Mutational analysis of an antibody Fv designed against CyaY

The target was the iron donor protein CyaY from Myxococcota: MSEEKLAEAVFERLAAQELHELLEALVDCGEEVDPDLQSGVLTLEFEDGSQYVLNSHRAARQIWMAAEQTAWHFDYQRSTTRWIAVQTGVELRAELSAAMSRKLGATVKLAVTV

Starting Fv, with heavy (HC) and light (LC) chains each numbered sequentially: VH: QVQLQQSGPGLVKPSGTLSLTCAVSGASISDGFLWSWVRQSPGRGLEWIGGIYGSGETYYSPSLKSRVTMSVDQPKNQFSLHLTSVTAADTAVYYCARILFGFDYWGQGTLVTVSS VL: DIQLTQSPSSLSVSVGDRVTITCRASQAIDNWFAWYQQKPGKAPKLLLYAVSKLHSGVPSRFSGSGSGTDFTLTISSLQPEDFATYYCQHNEEEYFFGGGTKVEIK

Co-folded model of the target and the binder:
């Protein structure tokens, strides 16, 4: 079975679910970061005032992330139910935790809550 | 700190080619941002011309597509604009800028005058 | 194509005034929406992205709101450095700017 483009409504639900689960994992991770999810945009504010940002891009059927000077585009992979970076092939939570680890100078692990 | 530094001539003859280059420091051009050109003419607002990813994939404004090409030079961390067959209507201040959620870094701007 | 209509096209205000600028899209859009400030002779400066999120270093007197077709930039108490032209932008697939709103001293 080939992977078909997600219907808009399906994409919206899956992306919203991922951002909500990321918020929960970020609250639970115990790191000094201020996560906030408003109007479908997840932001992570650090002590120095810098931010990481994640938003869903409806036309592309992707989640887009900015972390400092780096941007990622994530496709949903139905076979694994994970969001995969087009640029690297790496899963979203792995990319985010790696970026946070570089920022904070400590290993960050993001728990799966679903 | 990300900085965008523009270079290129500010005077172009009618029917000639407008050519500008943007040098990027503090970030890699191969990052997932769309590296763009935006112009602003007197009496008009801002107009997006097009953009290029570090991969070389291009997106052009439909109104300019037939006259625009863009390229990246990954070793030099630069991207360039070429606009052919210019007329007085192409006289504008040209900016390079990058975008993901908004145009967060801009070049200094180059006034390009098309004079007969 | 999506058209963005800003209103007013200009306004004369005094320091301390509350300023409201609106931007209306010709069709419903999502939260891929930004506001810019431009002073004469300078490149535009990003103020807000994703409708309401402040860009780094932007004072909290700036705020954004809206959804669907109607979006608003508010300056709660205008400062001398806020006299400028303001542009809205939709930036999901194509990058359309509004025509601008000039905020000038009364």
């Amino acid at each position: 079975m080939s992977e078909e483009k997600l219907a808009e409504a399906v994409f919206e639900r899956l992306a919203a679910q991922e951002l909500h689960e990321l918020l929960e994992a970020l609250v639970d991770c115990g790191e000094e970061v201020d996560p906030d999810l408003q109007s479908g945009v997840l932001t992570l504010e650090f002590e120095d005032g810098s931010q990481y940002v994640l938003n869903s891009h409806r036309a592309a059927r992707q989640i887009w992330m900015a972390a400092e000077q780096t941007a990622w585009h994530f496709d949903y992979q139905r076979s694994t139910t994970r969001w995969i970076a087009v640029q690297t092939g790496v899963e979203l939570r792995a990319e985010l935790s790696a970026a946070m680890s570089r920022k904070l100078g400590a290993t960050v692990k993001l728990a799966v809550t679903v | 700190q990300v900085q965008l530094q523009q270079s290129g001539p500010g005077l172009v003859k009618p029917s000639g080619t407008l050519s500008l280059t943007c040098a990027v420091s503090g970030a890699s051009i191969s990052d997932g941002f769309l590296w763009s050109w935006v112009r602003q003419s007197p009496g008009r607002g801002l107009e997006w011309i097009g953009g290029i990813y570090g991969s070389g994939e291009t997106y052009y404004s439909p109104s300019l597509k037939s006259r625009v090409t863009m390229s990246v030079d990954q070793p030099k961390n630069q991207f360039s604009l070429h606009l052919t067959s210019v007329t007085a209507a192409d006289t504008a201040v040209y900016y390079c800028a990058r975008i993901l959620f908004g145009f967060d870094y801009w070049g200094q701007g180059t006034l390009v005058t098309v004079s007969s | 194509d999506i058209q963005l209509t800003q209103s007013p096209s200009s306004l004369s205000v005094s320091v301390g005034d509350r300023v409201t600028i609106t931007c209306r899209a010709s069709q419903a859009i999502d939260n891929w929406f930004a506001w810019y400030q431009q002073k004469p002779g300078k490149a535009p400066k990003l103020l807000l992205y994703a409708v309401s999120k402040l860009h780094s270093g932007v004072p909290s007197r700036f705020s954004g709101s809206g959804s669907g077709t109607d979006f608003t930039l508010t300056i709660s108490s205008l400062q001398p450095e806020d006299f400028a032209t303001y542009y809205c932008q939709h930036n999901e697939e194509e990058y359309f700017f509004g025509g601008g709103t000039k905020v000038e001293i009364k």

All structures and effects reported here were predicted by computation, and none was measured.

Mutant 1. HC p.Phe101Ala changed a CDR-H3 residue that lay against Val53, Asn55, Trp64 and Ala66 on the target's β-sheet. Predicted affinity fell sharply relative to the starting design, which remained the current lead. No reliable binding arrangement emerged. A methyl group cannot cover the surface that a phenyl ring does, so the mutation probably left a cavity over this largely hydrophobic patch.

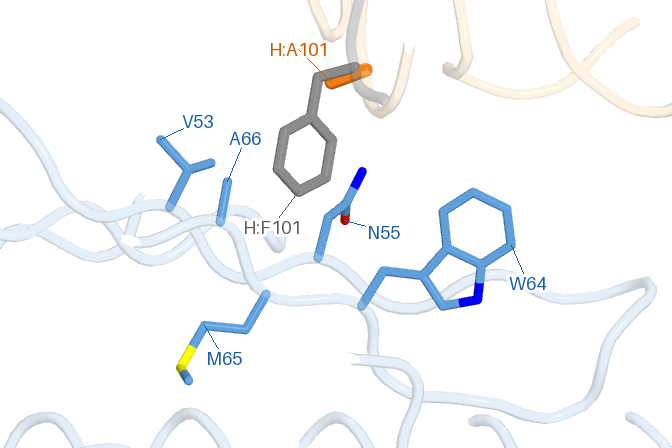
HC p.Phe101Ala superimposed on the earlier complex near target Val53, Asn55, Trp64 and Ala66, with the old side chain in gray, the new one in orange and target residues in blue. These views use one predicted model apiece and draw its polar contacts as dashes; the discussion ignores those that don't recur across predictions.

Mutant 2. LC p.Asn31Phe replaced a CDR-L1 residue that hydrogen-bonded to target Asn55 and to the backbone of Ser39, in a target loop. The variant was expected to fall far short of the current lead in binding. Its position on the target was uncertain. Phenylalanine has no polar side-chain atoms to make these bonds, and its ring may also have been too large for the space beside the loop.

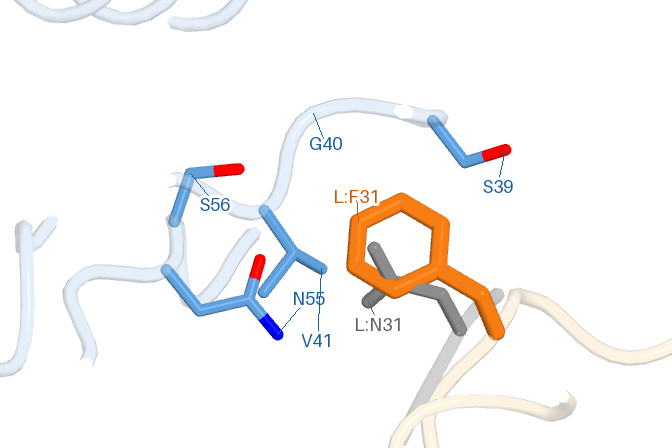
LC p.Asn31Phe with target Ser39, Gly40, Val41, Asn55 and Ser56.

Mutant 3. HC p.Phe33Lys altered a CDR-H1 residue that rested on target Ala71. With this mutation, the Fv likely ranked far below the current lead as a binder. The prediction did not settle on a dependable complex. Lysine presumably made a poor substitute because it exchanged a flat, nonpolar surface for a flexible chain whose charge is costly to bury. The ring may also have helped to support the neighboring antibody loops.

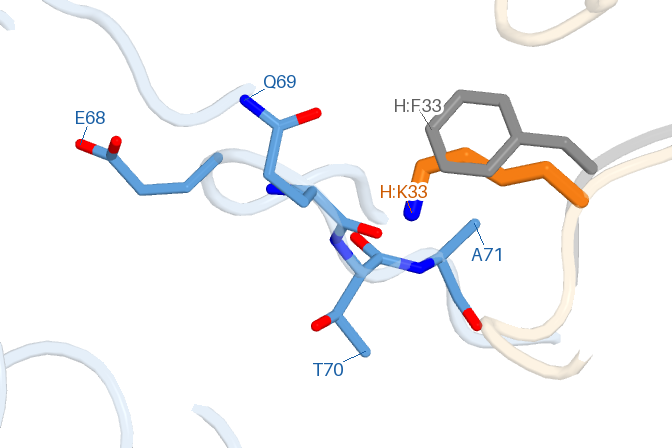
HC p.Phe33Lys superimposed on the earlier complex near target Gln69, Thr70 and Ala71.

Mutant 4. HC p.Phe101Tyr added a hydroxyl to the ring that contacted target Val53, Asn55, Trp64 and Ala66. In short, predicted binding was much worse than for the current lead. The Fv could not be placed on the target with any certainty. Retaining an aromatic ring was therefore not sufficient, which suggested a snug site with no room, or no hydrogen-bonding partner, for a polar group at the ring's tip.

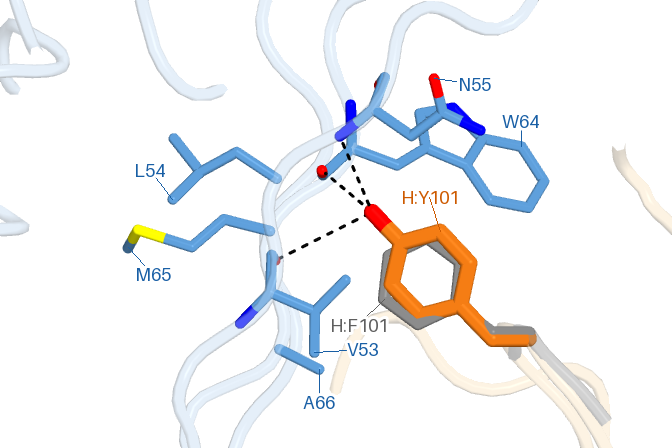
HC p.Phe101Tyr with target Val53, Asn55, Trp64 and Ala66.

Mutant 5. LC p.Tyr49Arg changed the framework residue just before CDR-L2, which hydrogen-bonded to target Gln51 and lay against target Val53. Introducing it into the current lead greatly loosened the modelled grip on the target. No well-defined complex was obtained, so the cause could not be read from contacts. One possibility was that a long, positively charged side chain was poorly accommodated between the target's nonpolar Val53 and the nearby LC Lys53.

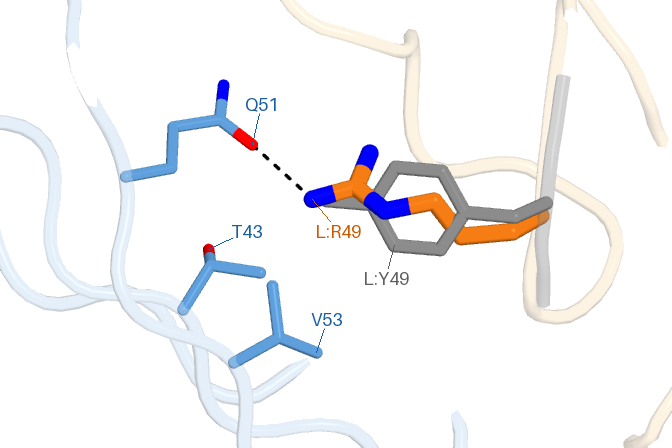
LC p.Tyr49Arg with target Thr43, Gln51 and Val53.

Mutant 6. LC p.Tyr49Arg was combined with LC p.Glu92Asp. LC Tyr49 contacted target Gln51 and Val53. LC Glu92, in CDR-L3, touched target His57 and Ala59, bonded to His57 through its own backbone, and hydrogen-bonded to the backbone of target Arg58 and Ala59. The predicted binding outlook was strongly negative against the current lead. The binding arrangement was again unresolved. Aspartate keeps the charge with a shorter reach, but its effect could not be judged, because the arginine alone had already produced a similar loss.

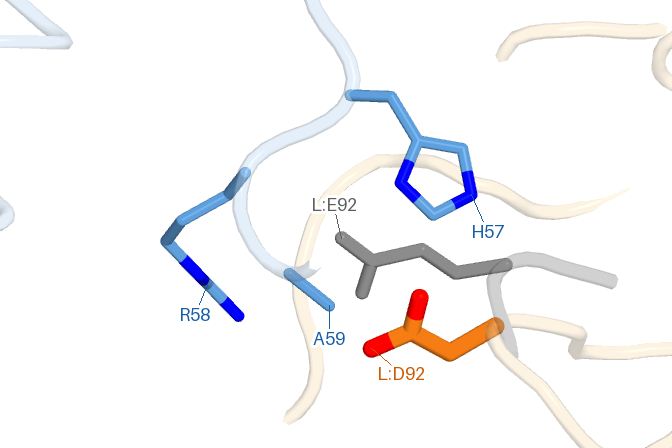
LC p.Glu92Asp superimposed on the earlier complex near target His57, Arg58 and Ala59.

Mutant 7. LC p.Asp30Tyr replaced a CDR-L1 residue that lay against Arg58, in a helical segment of the target. Predicted affinity rose, and this variant became the current lead. The tyrosine contacted the same arginine. Although aspartate carried the complementary charge, it had formed no salt bridge there in the model. An aromatic ring probably offered a broader surface for the arginine's aliphatic chain and guanidinium group, possibly with a cation–π contribution.

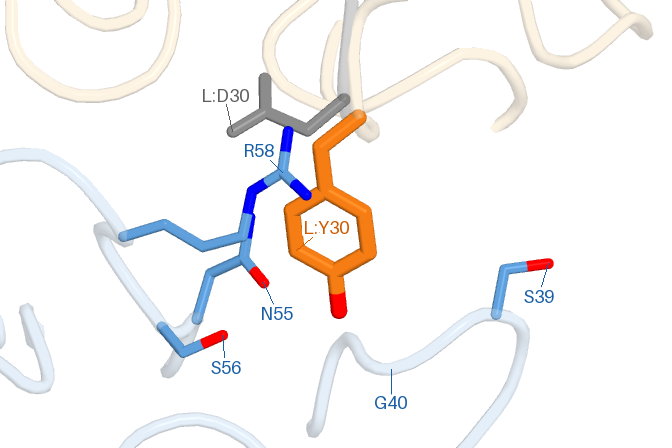
LC p.Asp30Tyr with target Ser39, Gly40, Asn55, Ser56 and Arg58.

Mutant 8. LC p.Tyr49His put a smaller ring in place of the tyrosine that contacted target Gln51 and Val53. The variant was expected to roughly equal the current lead in binding, and it was not carried forward. Histidine still touched target Val53 but did not bond to Gln51. Elsewhere, HC Gly32 gained a backbone-to-backbone hydrogen bond with target Ala71, while LC Glu92 lost its bond to the backbone of target Ala59. The Gln51 bond thus appeared dispensable, and its loss was unlikely to explain the arginine result by itself.

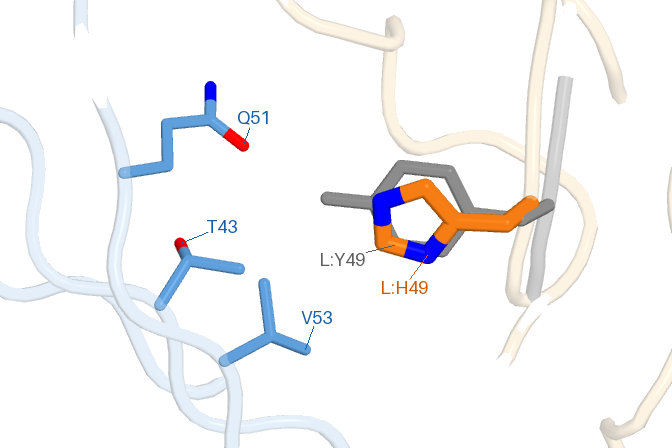
LC p.Tyr49His with target Thr43, Gln51 and Val53.

Mutant 9. HC p.Phe101Ala was tested again, now alongside LC Tyr30, removing the ring that covered target Val53, Asn55, Trp64 and Ala66. The Fv likely ranked far below the current lead as a binder. As before, no trustworthy complex was predicted. The gain beside target Arg58 evidently could not compensate for lost packing on the sheet, consistent with HC Phe101 acting as an anchor.

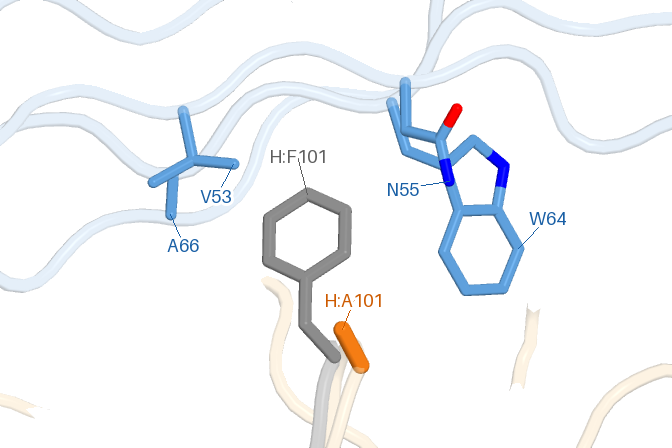
HC p.Phe101Ala superimposed on the earlier complex near target Val53, Asn55, Trp64 and Ala66.

Mutant 10. LC p.Trp32Arg altered a CDR-L1 residue that contacted target Asn55, Ser56, His57 and Trp64 and hydrogen-bonded to the Ser56 backbone. In a word, predicted binding was worse than for the current lead. Arginine kept that bond, added another to Ser56 and still touched His57, but it no longer packed against Asn55 or Trp64. LC Tyr49 also lost its bond to target Gln51, while the HC Asp31 backbone gained one to target Thr70. The added polar contacts apparently did not make up for the broad surface of the indole.

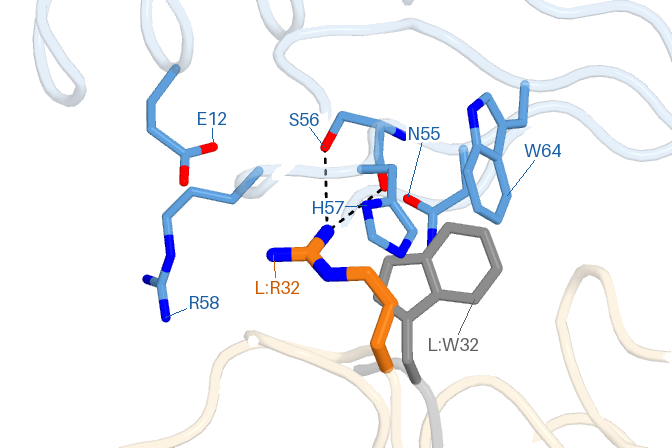
LC p.Trp32Arg with target Asn55, Ser56, His57, Arg58 and Trp64.

Mutant 11. LC p.Tyr49Asp placed a short acidic side chain where tyrosine had met target Gln51 and Val53. It left the modelled grip essentially unchanged, and the current lead was retained. Aspartate made no persistent contact with the target. LC Lys53 gained contact with target Val53, giving up its salt bridge to target Asp36 and its contact with target Val41. Since both histidine and aspartate were tolerated, the arginine result more plausibly reflected that residue's length or positive charge than a need for tyrosine.

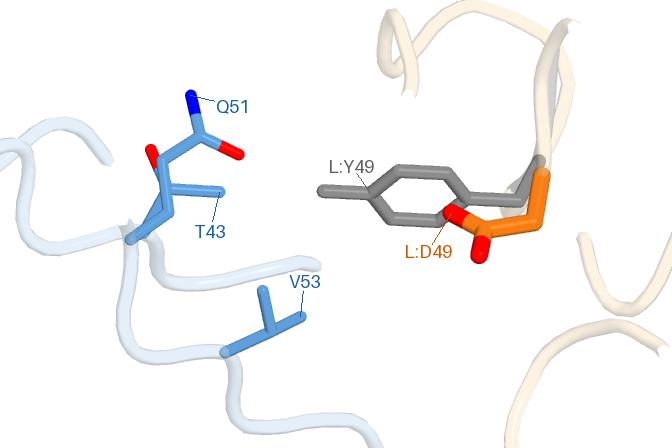
LC p.Tyr49Asp with target Thr43, Gln51 and Val53.

Mutant 12. HC p.Asp31Asn changed a CDR-H1 residue that, in the current lead, formed a backbone-to-backbone hydrogen bond with target Ala71. The predicted binding outlook was positive, and this variant, which retained LC Tyr30, became the current lead. Asparagine preserved the Ala71 bond and added one to the backbone of Gln69, in a target loop, although HC Gly32 lost its backbone bond to target His73. An amide can donate a hydrogen bond to a backbone carbonyl, which a carboxylate cannot, and this probably accounted for the gain.

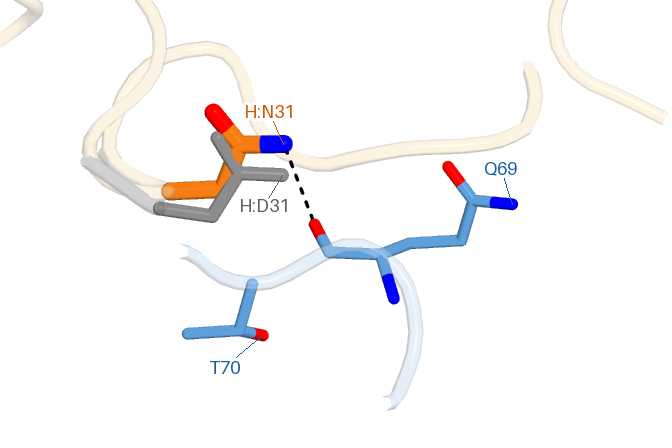
HC p.Asp31Asn with target Gln69 and Thr70.

Mutant 13. HC p.Arg98Trp and HC p.Phe101His were introduced together in CDR-H3. The arginine had hydrogen-bonded to target Gln69, and the phenylalanine had covered target Val53, Asn55, Trp64 and Ala66. Predicted affinity dropped steeply relative to the current lead. The variant had no reliable placement on the target. A smaller, more polar ring at HC position 101 may have been enough, given the alanine and tyrosine results. However, tryptophan could also have removed the Gln69 bond or distorted the base of the loop, and the effects were not separable.

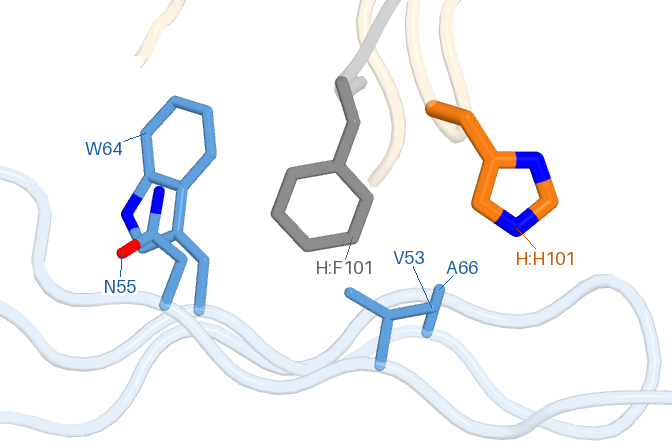
HC p.Phe101His superimposed on the earlier complex near target Val53, Asn55, Trp64 and Ala66.

Mutant 14. LC p.Ala50Tyr enlarged a CDR-L2 residue that touched target Val41. The variant was expected to fall well short of the current lead in binding. Tyrosine kept the Val41 contact, reached target Asn55 and hydrogen-bonded to the backbone of target Ser39. At the same time, LC Asn31 lost its bond to target Asn55, LC Tyr49 lost its bond to target Gln51, and HC Phe101 lost contact with target Ala66. The bulky ring seemed to make its own contacts by crowding out those of its neighbors.

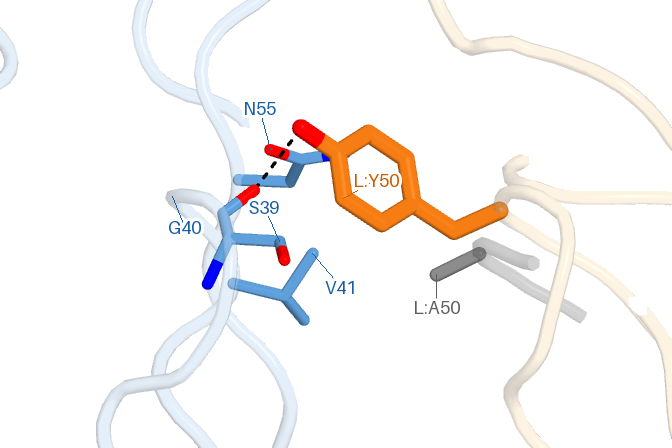
LC p.Ala50Tyr with target Ser39, Gly40, Val41 and Asn55.

Mutant 15. LC p.Glu92Gln neutralized the residue that contacted target His57 and hydrogen-bonded to the backbone of target Arg58 and Ala59. With this mutation, the Fv likely ranked far below the current lead as a binder. Glutamine only grazed target His57 and Ala59, and the hydrogen bonds at this position disappeared, although HC Gly32 regained its backbone bond to target His73. Because the two side chains are similar in size, the carboxylate was probably the important feature, being well suited to accept bonds from backbone NH groups at the start of a helical segment.

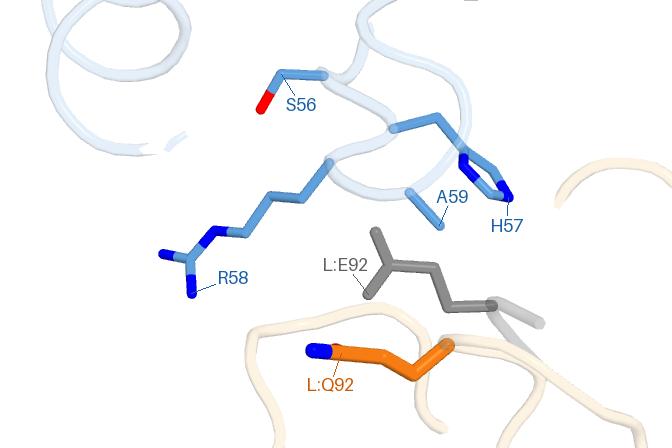
LC p.Glu92Gln with target Ser56, His57, Arg58 and Ala59.

Mutant 16. HC p.Leu100Val was combined with LC p.Lys53Leu. The CDR-H3 leucine had contacted target Trp64, Ala66 and Ala71, while the CDR-L2 lysine had lain against target Val41 and Thr43 and formed a salt bridge with target Asp36. Overall, predicted binding was better, and the variant became the current lead. HC Val100 touched only target Ala71, and LC Leu53 kept the contacts with target Val41 and Thr43 without the salt bridge. Leucine may have suited this partly nonpolar surface better, or valine may have eased packing beside HC Phe101. The contacts did not explain the gain, and neither mutation was tested alone.

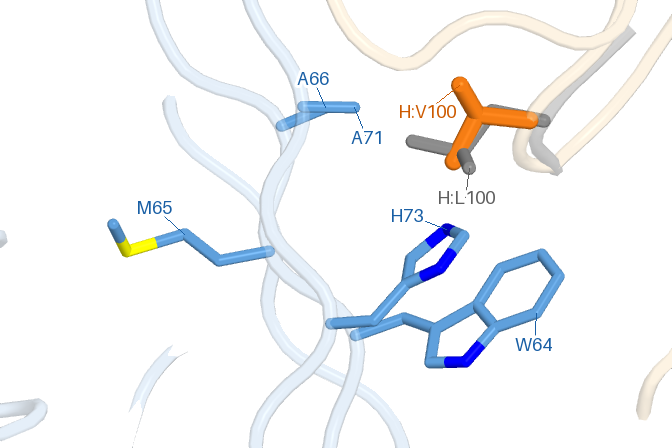
HC p.Leu100Val with target Trp64, Ala66, Ala71 and His73.

Mutant 16 was the best design overall, carrying HC p.Asp31Asn, HC p.Leu100Val, LC p.Asp30Tyr and LC p.Lys53Leu. It was predicted to bind far better than the starting Fv, with a confidently modelled interface.

Final sequence: VH: QVQLQQSGPGLVKPSGTLSLTCAVSGASISNGFLWSWVRQSPGRGLEWIGGIYGSGETYYSPSLKSRVTMSVDQPKNQFSLHLTSVTAADTAVYYCARIVFGFDYWGQGTLVTVSS VL: DIQLTQSPSSLSVSVGDRVTITCRASQAIYNWFAWYQQKPGKAPKLLLYAVSLLHSGVPSRFSGSGSGTDFTLTISSLQPEDFATYYCQHNEEEYFFGGGTKVEIK

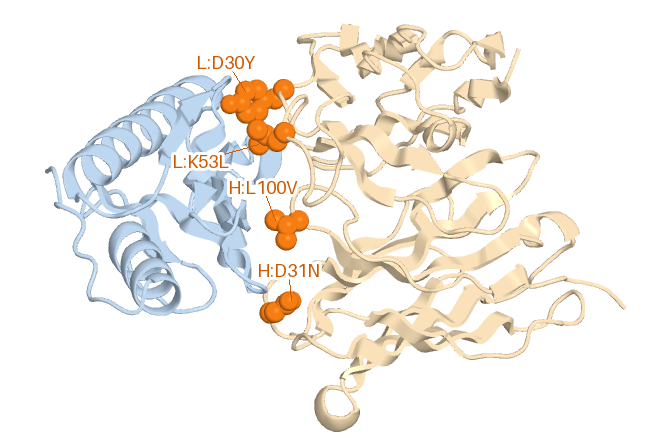
The final complex, with the target in pale blue, the Fv in pale orange and side chains that differ from the start as orange spheres.

Taken together, the predictions favored nonpolar rings on the target's sheet: phenylalanine at HC 101 over target Val53, Asn55, Trp64 and Ala66, tryptophan at LC 32 along target Asn55 to His57 and Trp64, and phenylalanine at HC 33 against target Gln69 to Ala71. Around these, they favored polar side chains matched to the target's backbone, namely asparagine at LC 31 for Ser39, asparagine at HC 31 for Gln69 and glutamate at LC 92 for Arg58 and Ala59. Target Arg58 was better served by tyrosine than by aspartate at LC 30. Valine at HC 100 and leucine at LC 53 were favored as a pair, while LC 49 accepted tyrosine, histidine or aspartate.

The predictions argued against shrinking HC Phe101 or adding a hydroxyl to it, placing bulky rings at LC 31 or LC 50, neutralizing LC Glu92, and introducing long basic side chains at HC 33, LC 32 or LC 49.